Editing a minibinder against a DUF922 domain-containing protein

The binder covered an exposed strand edge of its target, a DUF922 domain-containing protein from an Acidobacteriota bacterium, along with parts of a neighbouring helix. The strand carried threonines and a tyrosine toward one end, and arginines, valines and lysines toward the other.

Target sequence: MTSHFLSGYPKDLQWSDFTSKETPPVKGYTAFTYTTYTETRRVVKKSEDGDYFLCTKLTIAVNVDKAKSWVLKSAKSKELLKHEQGHFDIVGIAAKHVLEIISSEQAETKAGLYKKIQKAYRKAQKMIDNINESYDTETDHGLDTGNQILWNERLAKWKKNGLSWQIK

Starting binder, 78 residues: MSSDELLKAFIEALRSASPEELQELVFDEEFKEQVKYLKDKGLITAYVSEEENPFGNPYLYISYTNGDEDESFNFDLF

In silico complex, binder last:
Amino acid sequence: MTSHFLSGYPKDLQWSDFTSKETPPVKGYTAFTYTTYTETRRVVKKSEDGDYFLCTKLTIAVNVDKAKSWVLKSAKSKELLKHEQGHFDIVGIAAKHVLEIISSEQAETKAGLYKKIQKAYRKAQKMIDNINESYDTETDHGLDTGNQILWNERLAKWKKNGLSWQIK
Amino acid sequence: MSSDELLKAFIEALRSASPEELQELVFDEEFKEQVKYLKDKGLITAYVSEEENPFGNPYLYISYTNGDEDESFNFDLF
Repeated sequence: MTSHFLSGYPKDLQWSDFTSKETPPVKGYTAFTYTTYTETRRVVKKSEDGDYFLCTKLTIAVNVDKAKSWVLKSAKSKELLKHEQGHFDIVGIAAKHVLEIISSEQAETKAGLYKKIQKAYRKAQKMIDNINESYDTETDHGLDTGNQILWNERLAKWKKNGLSWQIK
Repeated sequence: MSSDELLKAFIEALRSASPEELQELVFDEEFKEQVKYLKDKGLITAYVSEEENPFGNPYLYISYTNGDEDESFNFDLF
């Protein structure tokens, strides 16, 4: 049993998860998946030998904010839903990655550990933003079928082997 | 019930709540009153972050320190 836990991912999206009444006019977008993750619990302790601090328990929850997620009714399709699933999965993959990074962090002081944890979260957010931009650019928001297939394969590899991305 | 006993029960309730229960708890009035009481007694640190969490939602932060051990909880405010 691990002392670190990720909840809310994986999850299969349904169009019923997209409940926003507002569909802002964003050029090129017919759907938007608003996904968050939150560190719901953290326990920091001194190591058994007293030499350092570490995170001994960490829980992260991944959530779709349904009220901020939207789809144009005329654009609903299985193909678009699969594309939006990719946006959700990117966040889940990154959340799993940051949970693993933080679970291995150590520092001689609590303050030092908290700085490393904060840096890890900030880096994860920058990665998510950069991946999402590349994902939508390369797939033309899911309309480029060939590139969508390549991205689906990339995401499947990340689900299995972990996130490996360099910010572009 | 002493303030120490209330604190222990409060923290244990946070530890044992399911993710769904935690999401509902943040909007419960009795919970908010307990947070205020324990904060005013100096037994916990608690605040609503005005900065967004990594994905743009404000959150309620609660932490409890016992010796060298720190335990914290964050609740998204949707």

All structures, and all verdicts on whether an edit helped, hurt or left binding alone, were computed rather than measured.

In the starting model, D70, S72 and N74 of the binder's third strand paired backbone to backbone with target V44, R42 and T40. Each design was made from the best one so far, called the parent. Edits always refer to binder residues.

1. Versus the parent, P54→A, F55→Y and F78→Y together were predicted to bind worse. Among these loop residues, F55 had rested against target Y37, which the tyrosine only grazed. Positions 54 and 78 lost their faint contacts with target Q125 and D65. Looser loop packing may explain the result, though no single edit could be blamed.

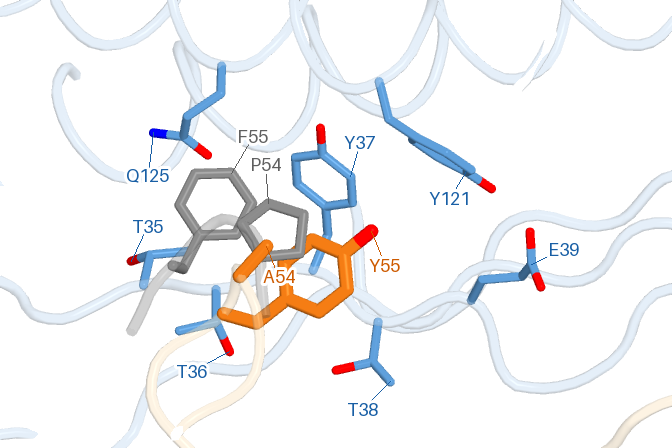
F55→Y and P54→A near target Y37, Y121 and Q125, with old side chains gray, new ones orange and target residues blue. Each close-up shows one of several predicted models, with close polar atoms joined by dashes; a bond that most other predictions lack is treated as absent in the text.

2. Predicted binding to the target improved after S72→I. The serine had offered only a backbone hydrogen bond to target R42. Isoleucine kept that bond and also packed against the arginine, while binder D70 settled onto target Y114. Side chains branched at the beta carbon favor strands, which probably helped here. This design became the parent.

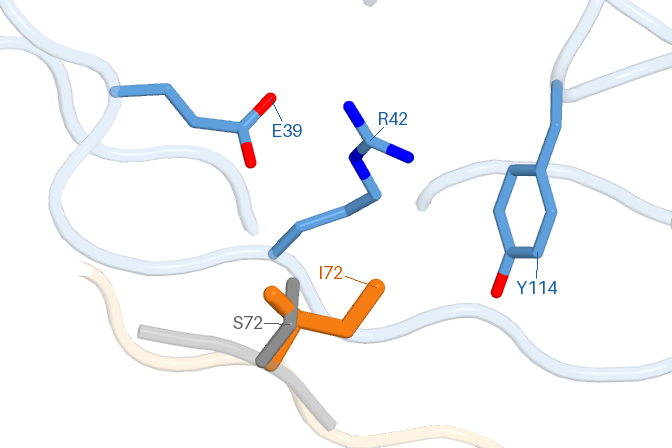
S72→I with target E39, R42 and Y114.

3. The D68→L variant showed a large loss of predicted affinity. The loop aspartate had lain against target K46 and formed a salt bridge with it, whereas leucine merely brushed target V44, K45 and K46. A new bridge from binder E69 to target K45 apparently could not make up for it.

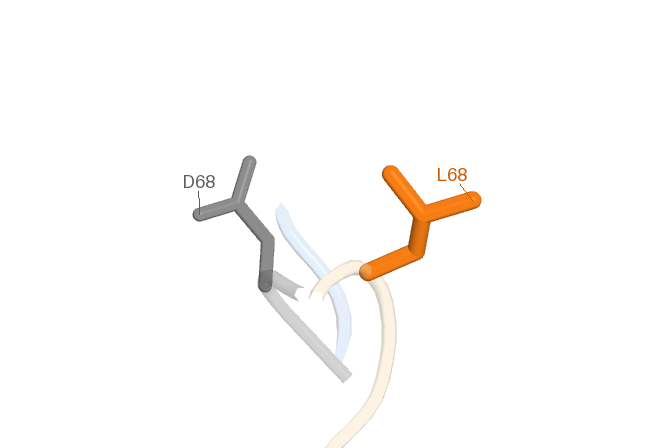
D68→L, with the old binder laid onto the new pose.

4. By the model's reckoning, the variant with T65→Q and D70→Q was a weaker binder than the parent. Q65, on the second strand, gained a hydrogen bond to target K110. Q70 kept the aspartate's packing and hydrogen bonds but lost its salt bridge to that lysine, suggesting that neutral polar groups were a poor substitute for the charge.

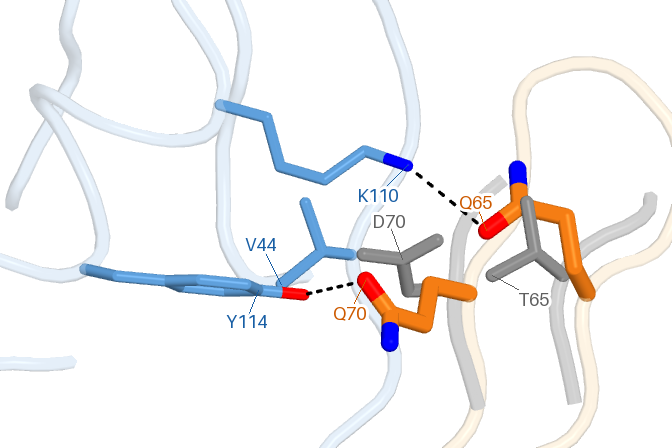
D70→Q and T65→Q with target V44, K110 and Y114.

5. I72→M was computed to be unfavorable for binding. Methionine preserved the contacts with target R42 and reached target Y114, but binder D70 stopped packing on that tyrosine. The added reach may simply have traded one contact for another, at the price of a more flexible, unbranched side chain.

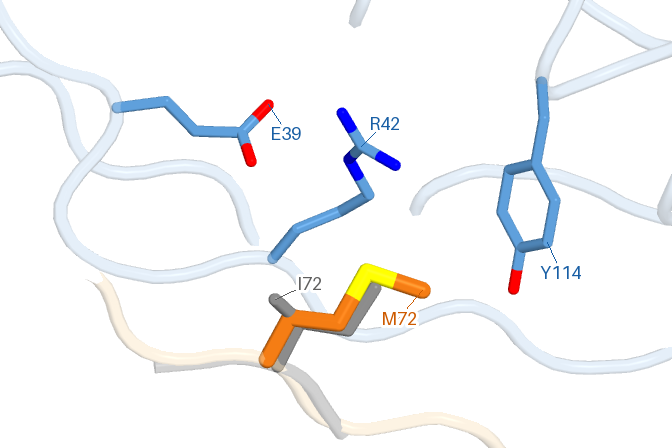
I72→M beside target E39, R42 and Y114.

6. Compared with the parent, F55→M, I72→D and F78→H were predicted to bind worse. In this parent, F55 lay against target Y37, T38, E39 and Y121, while methionine reached only T36 and Y37. H78 barely met target D65, and binder D76 let go of target T38. A new salt bridge between D72 and target R42 seemingly did not offset these losses.

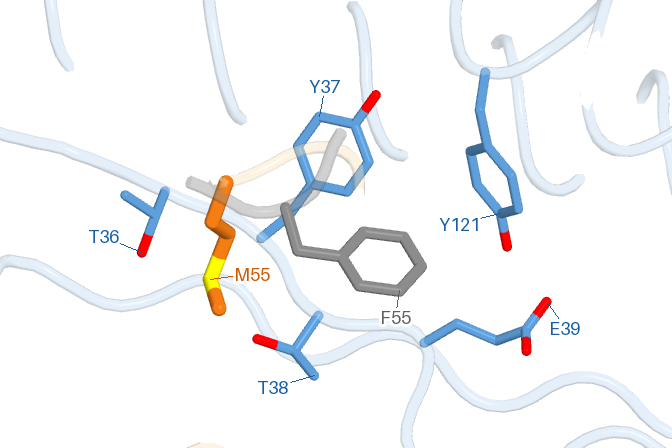
F55→M with target T36, Y37, T38, E39 and Y121.

7. Modelled binding fell sharply after F55→V, I72→L and F78→D. Neither V55 nor D78 held a steady contact where the phenylalanines had packed, and binder N74 lost a hydrogen bond to target E39. Leucine retained the contacts with target R42 and added a backbone bond to target R41, so the missing rings were plausible causes, although none of the edits was isolated.

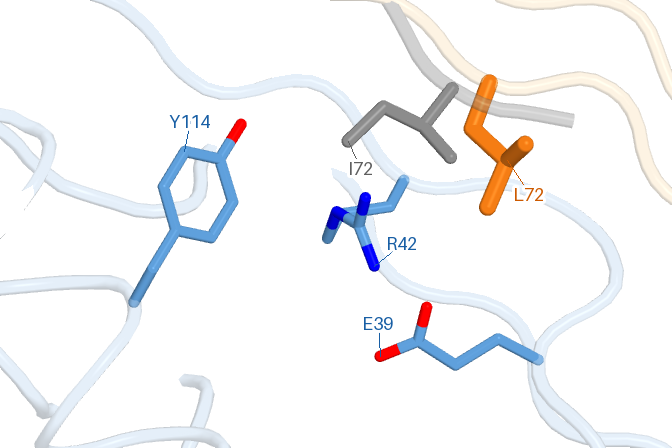
I72→L near target E39, R42 and Y114.

8. The variant with P54→I and Y61→E gained predicted affinity. Proline had only skimmed the target helix, whereas isoleucine packed against its Y121 and R122, whose ring and long carbon chain suit a nonpolar neighbour. Position 61, on the second strand, had no steady contact before or after. The contacts therefore pointed to I54, without excluding a role for E61. Both edits were carried forward.

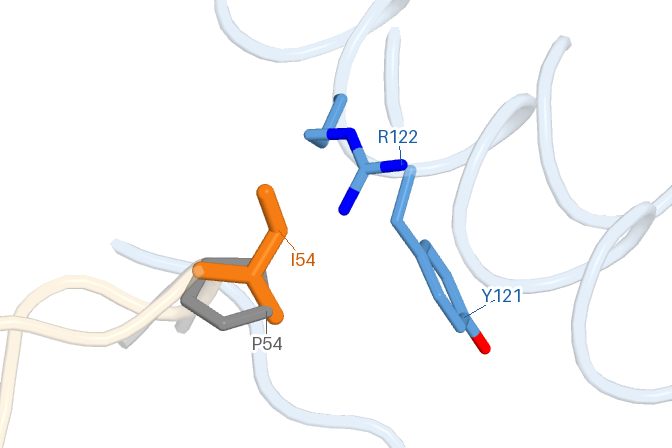
P54→I with target Y121 and R122.

9. The model rated the variant with S16→K, F27→K and T65→P a weaker binder than the parent. Helix positions 16 and 27 made no lasting target contact in either form, and position 65 lost only a glancing touch on target K110. The contacts explained little. Proline lacks a backbone NH and might have disturbed the binder's second strand.

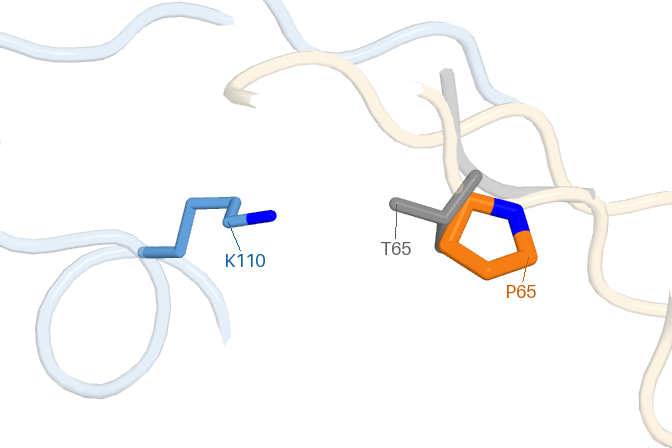
T65→P near target K110.

10. Together, Q23→D, N53→G and N57→H were neutral for predicted binding. Positions 23 and 53 had no steady hold on the target. In the loop, N57 had hydrogen bonded to target T36 and K68. Histidine instead packed on T36 and bonded to target T38 and the Y37 backbone, while binder G56 lost its bond to target Y34. The exchange looked even, and the parent stayed.

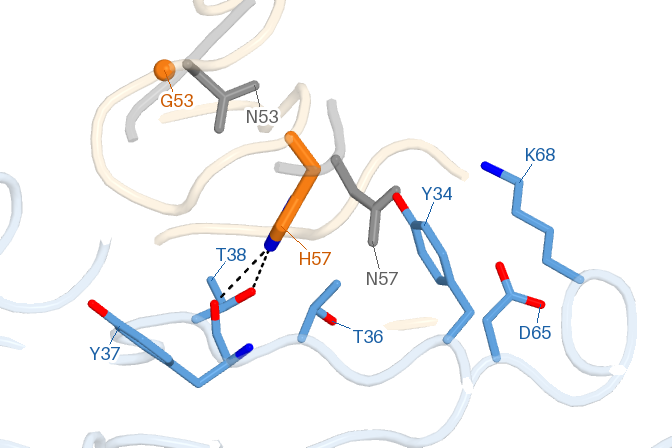
N57→H and N53→G with target Y34, T36, Y37, T38 and K68.

11. Against the parent, P19→A with N57→H was predicted to bind about equally well. Alanine gave up a marginal contact between the binder's second helix and target S7. Histidine again replaced the asparagine's bonds with packing on target T36 and a hydrogen bond to target T38. Neither edit was kept.

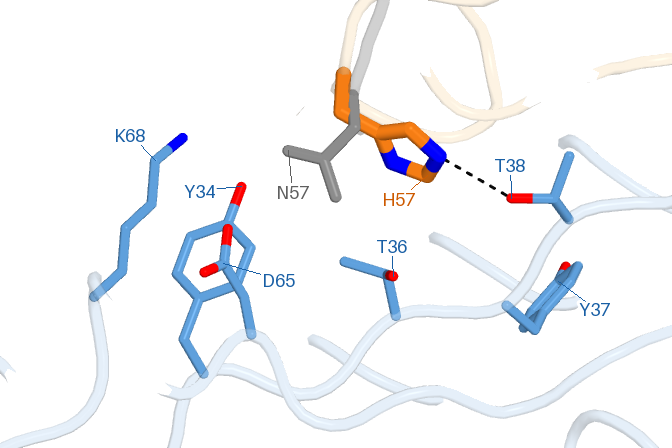
N57→H near target T36, T38 and K68.

12. Computed binding was essentially unchanged after N57→H alone. The same trade appeared: bonds to target T36 and K68 gave way to packing on T36 and a bond to T38. With no other edit to cloud the comparison, the two polar side chains seemed similarly suited to this threonine patch. The parent was retained.

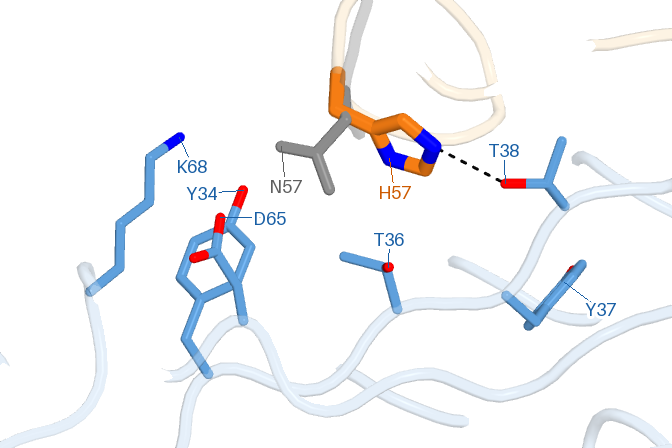
N57→H with target Y34, T36, T38 and K68.

13. The N74→L variant suffered a large loss of predicted affinity. Asparagine had hydrogen bonded to both the backbone and side chain of target E39. Leucine kept the strand pairing with target T40 but could only lean on E39. Binder G56 and N57 also lost bonds to target Y34 and T36, so this polar site probably helped position the loop as well.

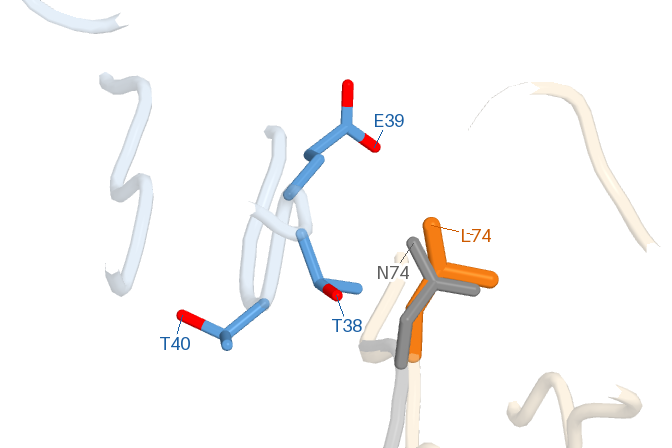
N74→L with target T38, E39 and T40.

14. By the model's estimate, G67→Y, D70→Q and F78→K made a weaker binder than the parent. Tyrosine, like glycine, scarcely touched target K110. Q70 kept only its backbone bond to target V44, losing hold of target K110 and Y114, and K78 failed to reproduce the ring's packing on target N63 and D65. As in design 4, removing the charge at 70 accompanied a decline.

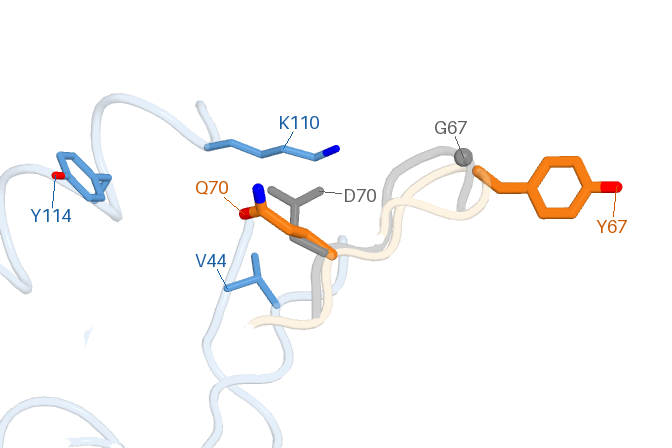
D70→Q and G67→Y with target V44, K110 and Y114.

15. E71→K with F78→H was strongly unfavorable for predicted binding. Lysine still packed on target V43, but it broke the salt bridge to target R41 and put a positive charge on an already basic stretch. Histidine kept contact with target D65 but not N63, and binder D76 lost target T38. The charge reversal likely mattered, though its share was not isolated.

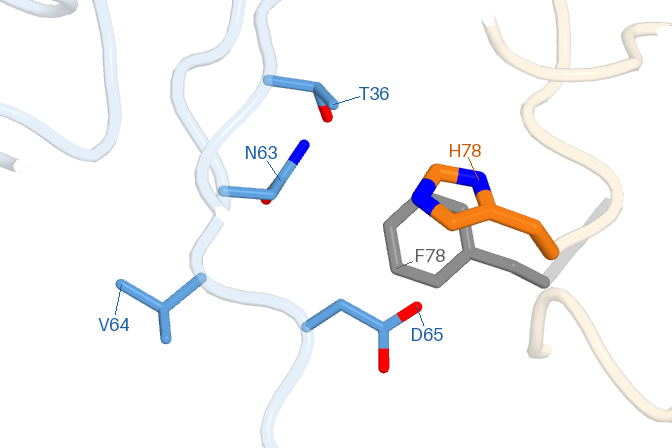
F78→H with target T36, N63, V64 and D65.

16. Versus the parent, L22→K, N57→H and D76→I were predicted to bind better. On the third strand, I76 gave up the aspartate's hydrogen bonds to target T38 and N63 and packed against both. H57 packed on target T36 and T38 and bonded to T38, while K22 made no steady contact. Binder F55 and F78 gained contacts with target T36, though binder N74 lost its bond to the target E39 side chain. Since N57→H alone was neutral, D76→I or the combination probably made the difference. All three edits were carried forward.

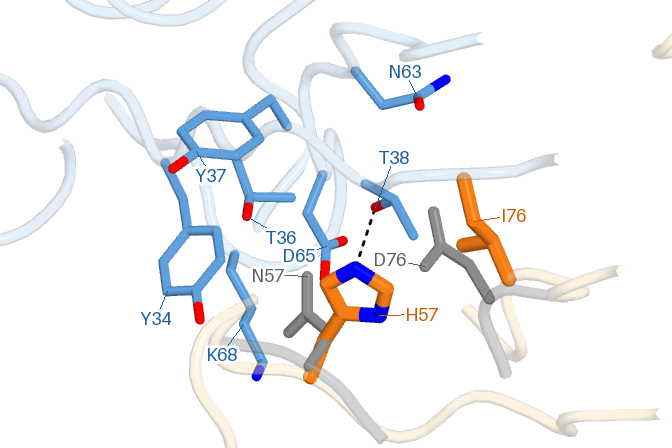
N57→H and D76→I with target T36, T38, N63 and K68.

17. Predicted binding dropped steeply after E51→K and F55→T. Loop position 51 had no steady target contact either way. F55 had spanned target Y37, T38, E39 and Y121, but the small threonine reached only T36, and binder G56 and H57 lost their bonds to target Y34 and T38. The ring appeared to anchor this whole loop.

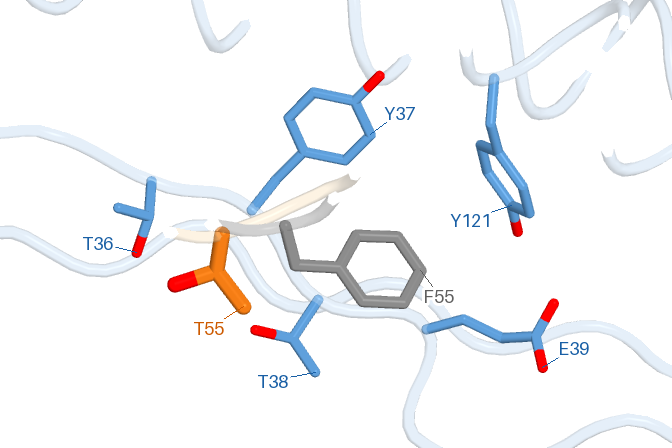
F55→T with target T36, Y37, T38, E39 and Y121.

Design 16 was the best overall, carrying L22→K, P54→I, N57→H, Y61→E, S72→I and D76→I. It was predicted to bind far better than the start, and its interface was modelled with confidence.

Final sequence: MSSDELLKAFIEALRSASPEEKQELVFDEEFKEQVKYLKDKGLITAYVSEEENIFGHPYLEISYTNGDEDEIFNFILF

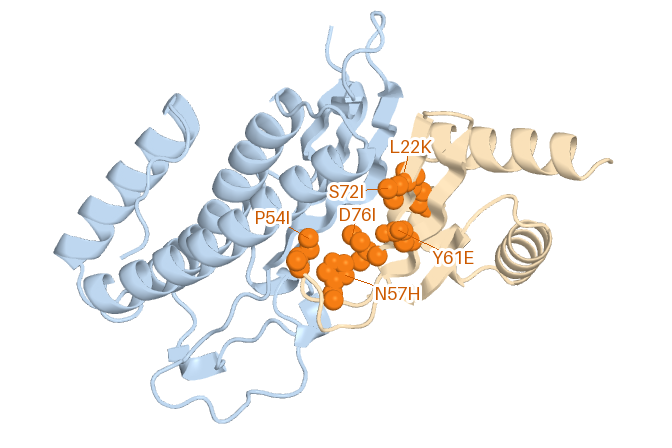
The final complex, with the target pale blue, the binder pale orange and side chains that differ from the start as orange spheres.

The predictions favored a binder strand paired with target T40, R42 and V44, with acids facing the basic end: binder D68, D70 and E71 against target K46, K110 and R41, respectively. Along that strand they preferred isoleucine to serine or methionine at 72, and a hydrogen-bonding asparagine at 74. Toward the other end they favored nonpolar packing, with binder F55 across target Y37 and Y121, I54 on the target helix, and I76 and F78 around target N63, although that evidence came from combined edits. Either asparagine or histidine served at 57. The changes to avoid, on these predictions, were neutralizing or reversing the three acids, putting leucine at 74, and replacing the phenylalanines at 55 and 78.